Side-chain swaps in a nanobody against ribosomal protein uS8

The site on small ribosomal subunit protein uS8 from Lawsonia intracellularis poses a problem of mixed chemistry. Glutamates on a helix and a strand lie alongside a loop rich in lysine and tyrosine, and another loop exposes a leucine between glycines. A binder has to accommodate both signs of charge while covering the nonpolar surface among them.

Target sequence: MMTDPISDMLTRIRNAQLALHKDVAIPYSKIKYSIANILKEEGYINELTLNNGTITLYFKYYKGKAAIEGLRRISKSGRRVYVSTHDIPSVQNGLGICILSTSIGVIGCNKARCSKVGGELLCEVW

Starting binder, a 114-residue nanobody (VHH): DVQLQESGGGLVQAGGSLRLSCAASGSVSDIDVMGWWRQAPGKEREFVARILKSGTISLADSVKGRFTISIDSAENTLALQMNRLKPEDTAVYYCFARIFLKYWGQGTQVTVSS

A model of the two together, with the target as the first chain:
């Protein structure tokens, strides 16, 4: 039983990048797929595919460095973190992003601020 | 590599306008993010505006309705139109780009007098 599927996703990404793999396989869920799409839109990954219940993320590297510099899980099973629109944090002084689960879906912090919604603060990326 | 050069800063009276420009040279066809950050004396650099490759724009709450960001992809030039300037907008304004690595310009001073 997976107690925190988002933490599992982030750990798989981190480990695959440390090993300099071209991609990583992640078991599908709607929330994980939404996070992956945000990573692509923000330019943190090159591509993603979904096949037979598996999300594959294709990493970006330049001169041996990954486009994703860091990942942090914020809200966890057993210790959820919710923020209002005004309390959405600035990641790396705006150079990174955070991802929220909101009433309008799983979205990045910039869209959440623009739409004036708060929600569960899932993770931070930079 | 990419080089960023800001221009358009200066001294302006409160309520006035300035237009900042940032010329990007080098391998600019793969830019994921371009934007503007600013740093007031004694403060950390803070987000002002950014535009994604997709065309999606984000603005800081403090500048919404007053600042407009745009990009001329043919000229590889990022612009920030700043209207109804306030003394609180006084800062060094930095152009930023992320391609695979993060690149900053040298900054341009904007001073808004009361």
């Amino acid at each position: 039983m997976m107690t925190d599927p988002i933490s599992d996703m982030l750990t798989r990404i981190r480990n695959a990048q440390l090993a300099l793999h071209k991609d990583v396989a992640i078991p599908y869920s709607k929330i994980k797929y939404s996070i992956a799409n945000i990573l692509k839109e923000e330019g943190y990954i090159n591509e993603l595919t979904l096949n037979n219940g598996t999300i594959t993320l294709y990493f970006k590297y330049y001169k041996g460095k990954a486009a994703i510099e860091g990942l942090r899980r914020i809200s966890k099973s057993g210790r959820r973190v919710y923020v209002s629109t005004h309390d959405i944090p600035s990641v790396q002084n705006g150079l990174g992003i955070c991802i929220l689960s909101t009433s309008i879906g799983v979205i990045g912090c910039n869209k959440a601020r623009c739409s004036k919604v708060g929600g569960e603060l899932l993770c931070e990326v930079w | 590599d990419v080089q960023l050069q800001e221009s358009g800063g200066g001294l302006v009276q409160a309520g006035g306008s300035l237009r900042l420009s940032c010329a990007a040279s080098g391998s600019v066809s793969d830019i994921d993010v371009m934007g503007w950050w600013r740093q007031a004396p004694g403060k950390e650099r803070e987000f002002v505006a950014r535009i994604l490759k997709s065309g999606t724009i984000s603005l800081a709450d403090s500048v919404k309705g007053r600042f407009t960001i745009s990009i001329d992809s043919a000229e590889n030039t990022l612009a920030l139109q700043m209207n109804r300037l306030k003394p609180e907008d006084t800062a060094v304004y930095y152009c930023f780009a992320r391609i695979f690595l993060k690149y900053w310009g040298q900054g341009t001073q904007v001073t808004v007098s009361s």

Residues are numbered sequentially along each chain, not by an antibody scheme. All structures and outcomes here come from computation, and none has been measured at the bench.

In the starting model, binder D32 in CDR1 forms a salt bridge with target K60. In CDR2, R50 pairs with target E42, L52 rests against E41 and S58 meets N110. In CDR3, R98 hydrogen-bonds to the backbone of target E42, F100 and L101 lie against Y62, and K102 pairs with E69. Binder W37, F96 and W104 gather around target L95. Each candidate is compared with the baseline, the best design so far, which at first is this starting binder.

Candidate 1. Carrying S58T+L101F, the binder is predicted to attach to the target less firmly. In CDR2, T58 meets target N110 as the serine does, and in CDR3, F101 lies against target Y62 as the leucine does. Binder K102 picks up a contact with target L95. Both swaps add bulk without finding a new partner, but the contacts do not explain the loss, and neither swap can be blamed alone. The baseline stays.

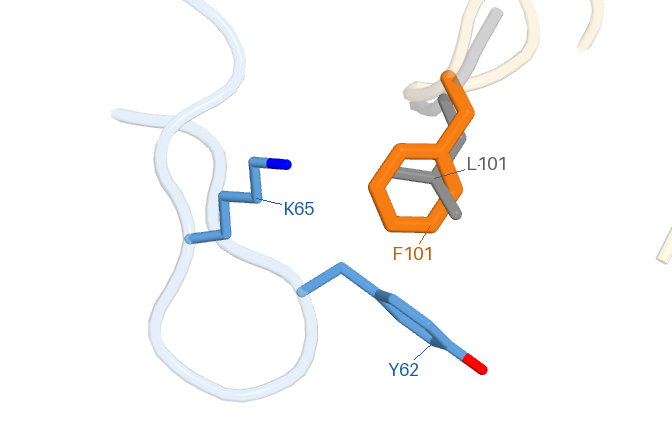
L101F beside target Y62 and K65, with the old side chain in gray, the new one in orange and target residues in blue. Here and below, any dashes link polar atoms that lie close in one sampled model; the description keeps to bonds found in a majority of the models.

Candidate 2. Against the baseline, the R50D variant loses heavily on predicted affinity. The arginine in CDR2 forms a salt bridge with E42 on the target helix, whereas with aspartate the binder has no reliably modelled position. The swap removes a long, positive side chain and leaves a short, negative one facing a glutamate, so lost attraction and added repulsion are the likely causes. R50 is retained.

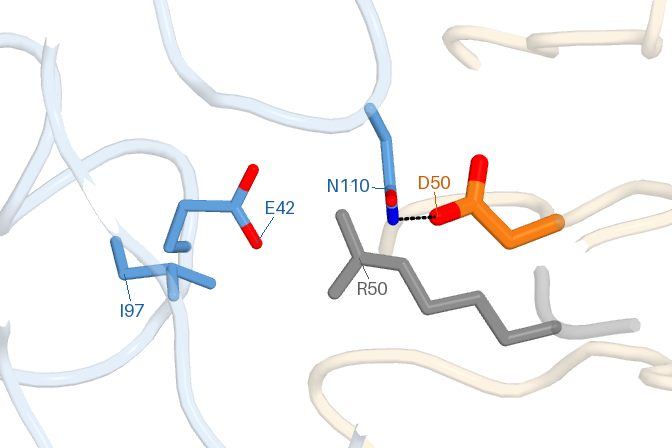
R50D with target E42, I97 and N110.

Candidate 3. Under F100I, the computed affinity moves upward. The phenylalanine in CDR3 touches target K60 and Y62; the isoleucine keeps those partners and also reaches Y61 and A67. A compact, branched side chain probably settles into this loop more closely than a flat ring can. Elsewhere, binder T56 gains a hydrogen bond to target E41, R98 gains one to Y44, and K102 comes against L95, which suggests a small adjustment across the interface. F100I enters the baseline.

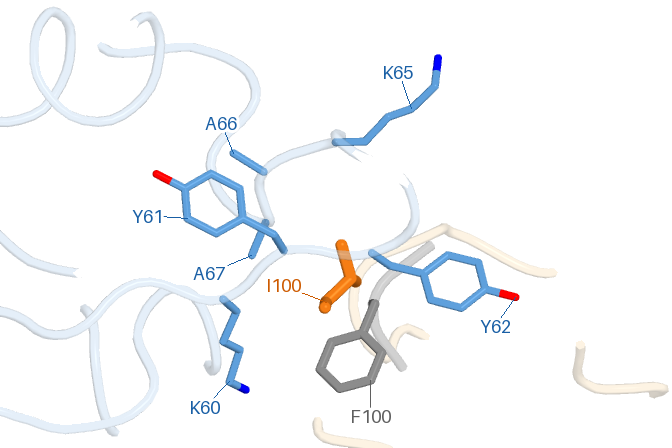
F100I among target K60, Y61, Y62, K65, A66 and A67.

Candidate 4. Following K102R, predicted binding is enhanced. Either residue at this CDR3 position forms a salt bridge with target E69 and lies against L95, and the hydrogen bond from binder R98 to target Y44 actually disappears. The contacts therefore do not account for the gain. One possibility is that the broad, flat guanidinium group serves both the carboxylate and the neighbouring leucine better than the tip of a lysine does. K102R is carried forward alongside F100I.

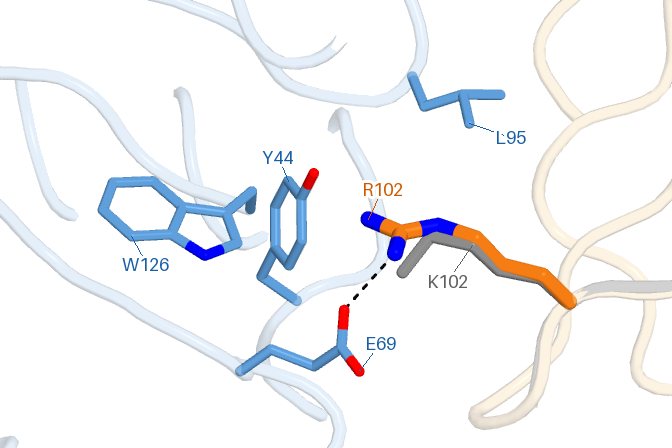
K102R with target Y44, E69, L95 and W126.

Candidate 5. T56R seems, in the model, to diminish affinity sharply. The threonine in CDR2 hydrogen-bonds to target E41, while the arginine variant cannot be placed on the target with confidence. A positive charge looks like a natural partner for the acidic helix, but arginine is much longer than threonine and may disturb how CDR2 sits against it. The baseline keeps T56.

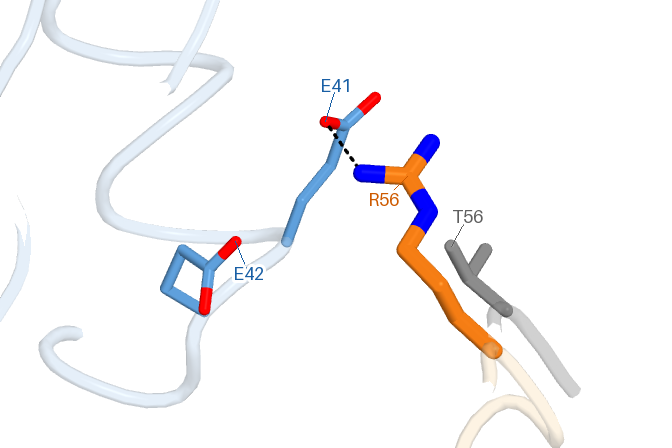
T56R near target E41 and E42.

Candidate 6. With V33I, the binder is expected to hold the target less firmly. This CDR1 residue only grazes target E42, whether valine or isoleucine. The differences appear in CDR2, where binder L52 loses a contact with target E42 and T56 loses its hydrogen bond to E41. The extra carbon may nudge the neighbouring loop while adding nothing useful itself. V33 stays.

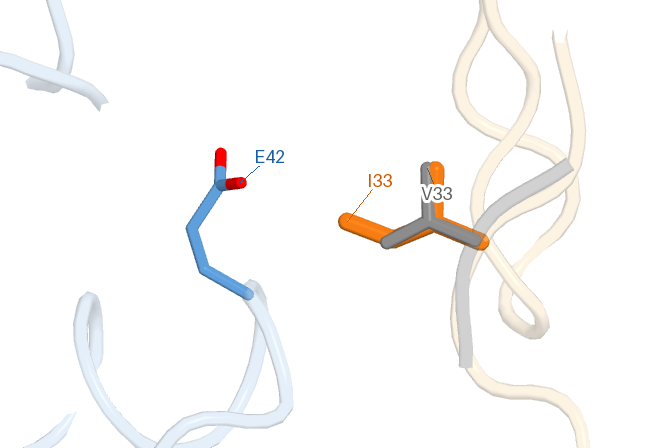
V33I beside target E42.

Candidate 7. Against the baseline, the S58D+L101I variant wins on predicted affinity. D58 in CDR2 meets target N110 as the serine does. I101 in CDR3 keeps the leucine's contact with target Y62 and extends to K65, while binder L52 loses a contact with target E42. Isoleucine may fit better between the tyrosine ring and the lysine's carbon chain, and aspartate is a plausible neighbour for an asparagine amide, but the share of each swap is unknown. Both join F100I and K102R in the baseline.

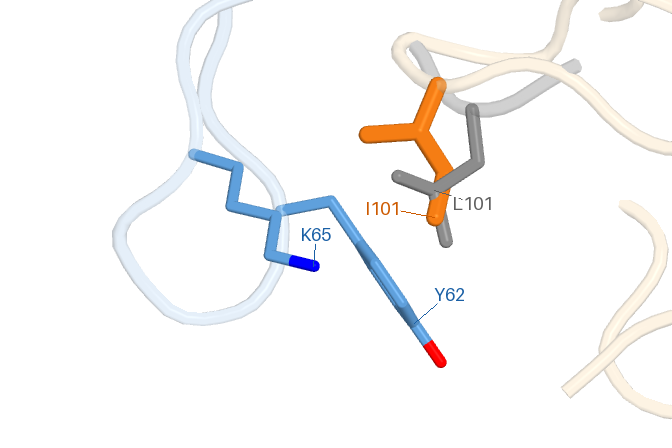
L101I with target Y62 and K65.

Candidate 8. Under R50T+T56S, the modelled affinity moves steeply downward. In the baseline, binder R50 pairs with target E42, and T56 now only brushes E41. With both CDR2 side chains shortened, the placement of the binder becomes uncertain. Losing the salt bridge is the likelier cause, in line with candidate 2, and it would mean that even a neutral replacement is costly. A contribution from T56S cannot be excluded. Neither swap is kept.

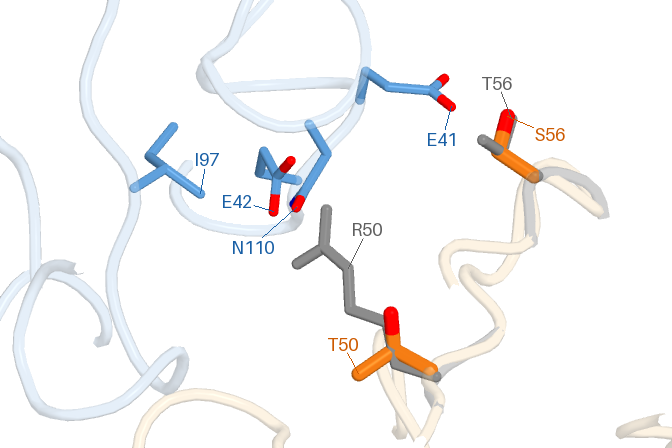
R50T+T56S laid onto the earlier design's pose, with target E41, E42, I97 and N110.

Candidate 9. Following T56R, this time in the baseline that includes D58 and I101, predicted binding is greatly reduced. Where the threonine makes only slight contact with target E41, the arginine forms salt bridges with both E41 and E42. However, binder D58 now lies close to the like charge of target E42. That repulsion may contribute, but it cannot explain candidate 5, which has serine at 58. A reading that fits both is that the long arginine upsets the seating of CDR2, at a cost that new salt bridges do not repay. T56 remains.

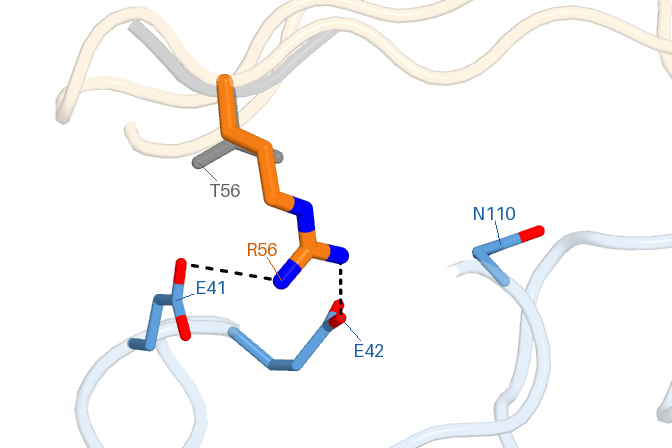
T56R with target E41, E42 and N110.

Candidate 10. F96P+I100D appears to diminish computed affinity severely. Both swaps are in CDR3. F96 lies against target L95, which proline hardly reaches. I100 nestles among target K60, Y61, Y62 and A67, whereas aspartate gives up those contacts and sits near the negative charge of E69. Binder I101 also comes away from target Y62. Lost nonpolar cover, charge repulsion and a backbone constrained by proline could all contribute, and this pair does not separate them. The baseline is unchanged.

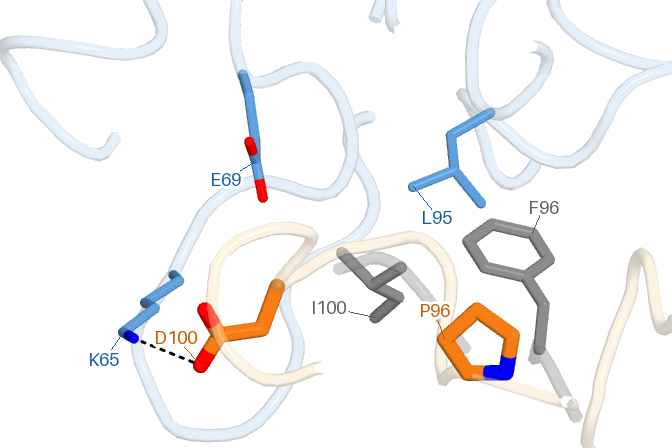
F96P+I100D with target K65, E69 and L95, the old binder laid onto the new pose.

Candidate 11. Carrying I101P, the binder is predicted to attach far less firmly. Isoleucine touches target Y62 and K65, but proline keeps only Y62. Binder I100 takes up contact with target K65 and R98 gains a salt bridge with E42, which evidently does not compensate. Proline restricts the backbone and lacks an amide hydrogen, so it probably reshapes the tip of CDR3. I101 is retained.

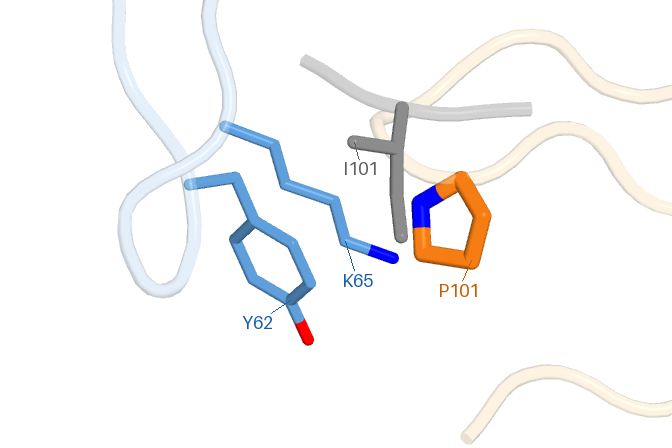
I101P beside target Y62 and K65.

Candidate 12. Against the baseline, the F96Y variant roughly ties on predicted affinity. Both rings at this CDR3 position lie against target L95, and the added hydroxyl finds no new partner. The aromatic ring seems to be what this spot uses, with room for a small polar addition. With no clear gain, the baseline keeps F96.

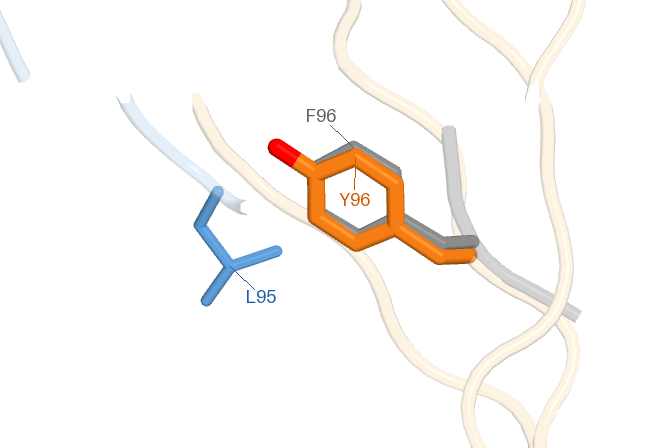
F96Y against target L95.

Candidate 13. Under L52K+I100Y, the expected affinity drops a long way. In the baseline, L52 in CDR2 only skims target E41 and E42, while I100 in CDR3 contacts K60, Y61, Y62 and A67. The variant has no dependable binding arrangement, so its contacts cannot be read. Tyrosine brings back a ring where isoleucine is predicted to outdo phenylalanine, and lysine puts a long, charged chain beside the helix. Either could be responsible, and both are dropped.

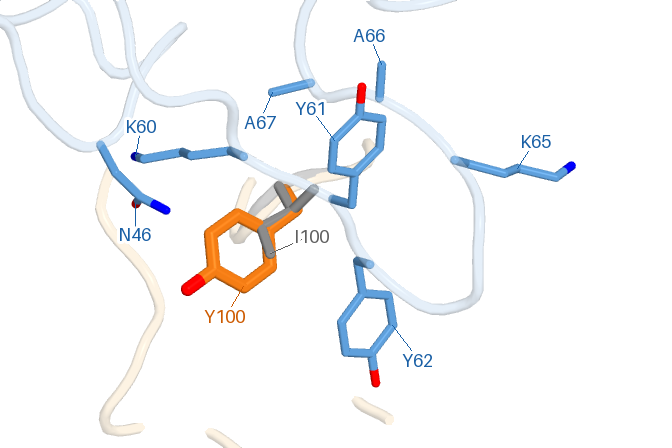
I100Y with target N46, K60, Y61, Y62, K65, A66 and A67.

Candidate 14. Following L52F, modelled binding is strongly reduced. The leucine has only marginal contact with target E41 and E42, yet phenylalanine leaves the position of the whole binder in doubt. Light contact evidently need not mean spare room. A rigid ring may crowd the helix or the surrounding binder residues, though this is an inference. L52 stays.

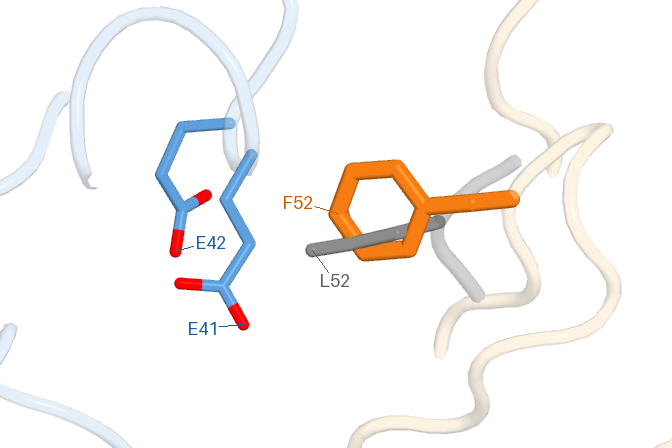
L52F near target E41 and E42.

Candidate 15. R50W+T56K seems to diminish predicted affinity drastically. The baseline has binder R50 paired with target E42 and T56 at the edge of E41, while the variant yields no trustworthy model of the complex. Tryptophan supplies bulk without charge, and lysine at 56 apparently cannot stand in for the missing arginine. The result agrees with the earlier swaps at both CDR2 positions without isolating either. Neither is adopted.

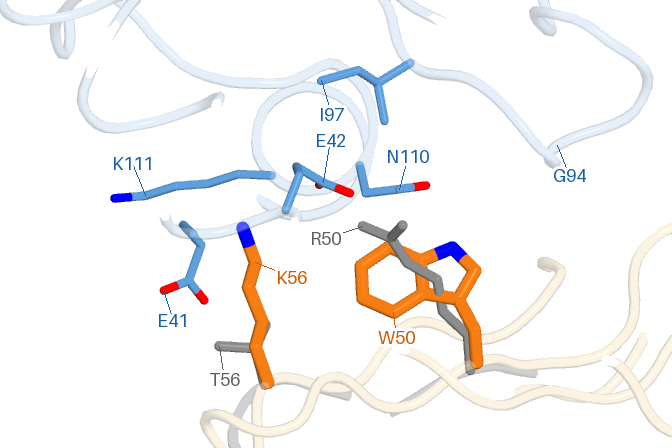
R50W+T56K laid onto the earlier design's pose, with target E41, E42, G94, I97, N110 and K111.

Candidate 16. With D58L, the binder is expected to attach much less firmly. The aspartate in CDR2 sits against target N110, and with leucine the binder cannot be positioned with any certainty. A larger, purely nonpolar side chain probably suits this polar end of the site poorly. Charge alone is an unlikely explanation, since serine also supports the contact. D58 is kept.

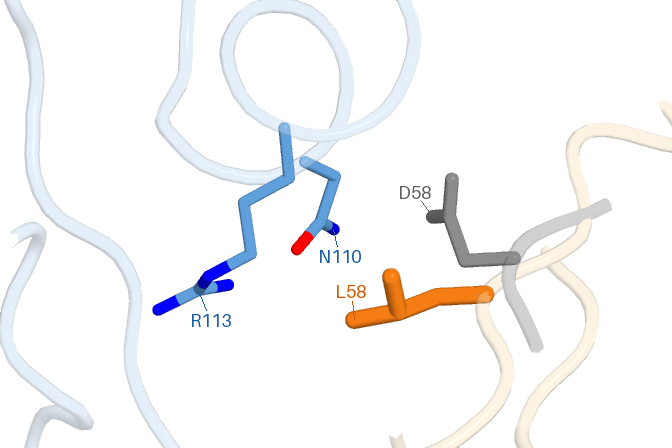
D58L with target N110 and R113.

The best design overall is candidate 7, which carries S58D+F100I+L101I+K102R relative to the start. It is predicted to bind far better than the starting nanobody, and its interface is modelled with confidence. That model also shows a backbone hydrogen bond between binder D1 and target Y62.

Final sequence: DVQLQESGGGLVQAGGSLRLSCAASGSVSDIDVMGWWRQAPGKEREFVARILKSGTIDLADSVKGRFTISIDSAENTLALQMNRLKPEDTAVYYCFARIIIRYWGQGTQVTVSS

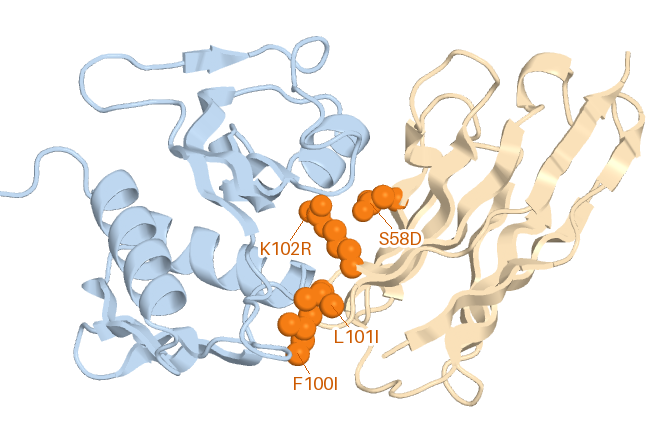
The whole final complex, with the target in pale blue, the binder in pale orange and the side chains that differ from the start as orange spheres.

For this target, the predictions favor arginine at binder position 50, facing target E42, and arginine over lysine at 102, between target E69 and L95. Along the target loop from K60 to A67 they favor branched aliphatic side chains: isoleucine at 100, supported by a single swap, and isoleucine at 101, whose gain is seen only together with D58. An aromatic ring at 96, either phenylalanine or tyrosine, suits target L95, and a small polar residue at 58 suits target N110. Binder D32 against target K60, W37 and W104 around L95, and R98 at the backbone of E42 also carry the modelled interface, although no swap tests them.

The predictions disfavor giving up R50, placing proline at 101 or putting leucine at 58. An acid or a tyrosine at 100 is also suspect, though each is seen only in a pair of swaps. Near the acidic helix they favor leaving binder V33, L52 and T56 as they are: these residues touch the target only lightly, yet enlarging any of them lowers predicted affinity, even when the larger side chain makes new salt bridges.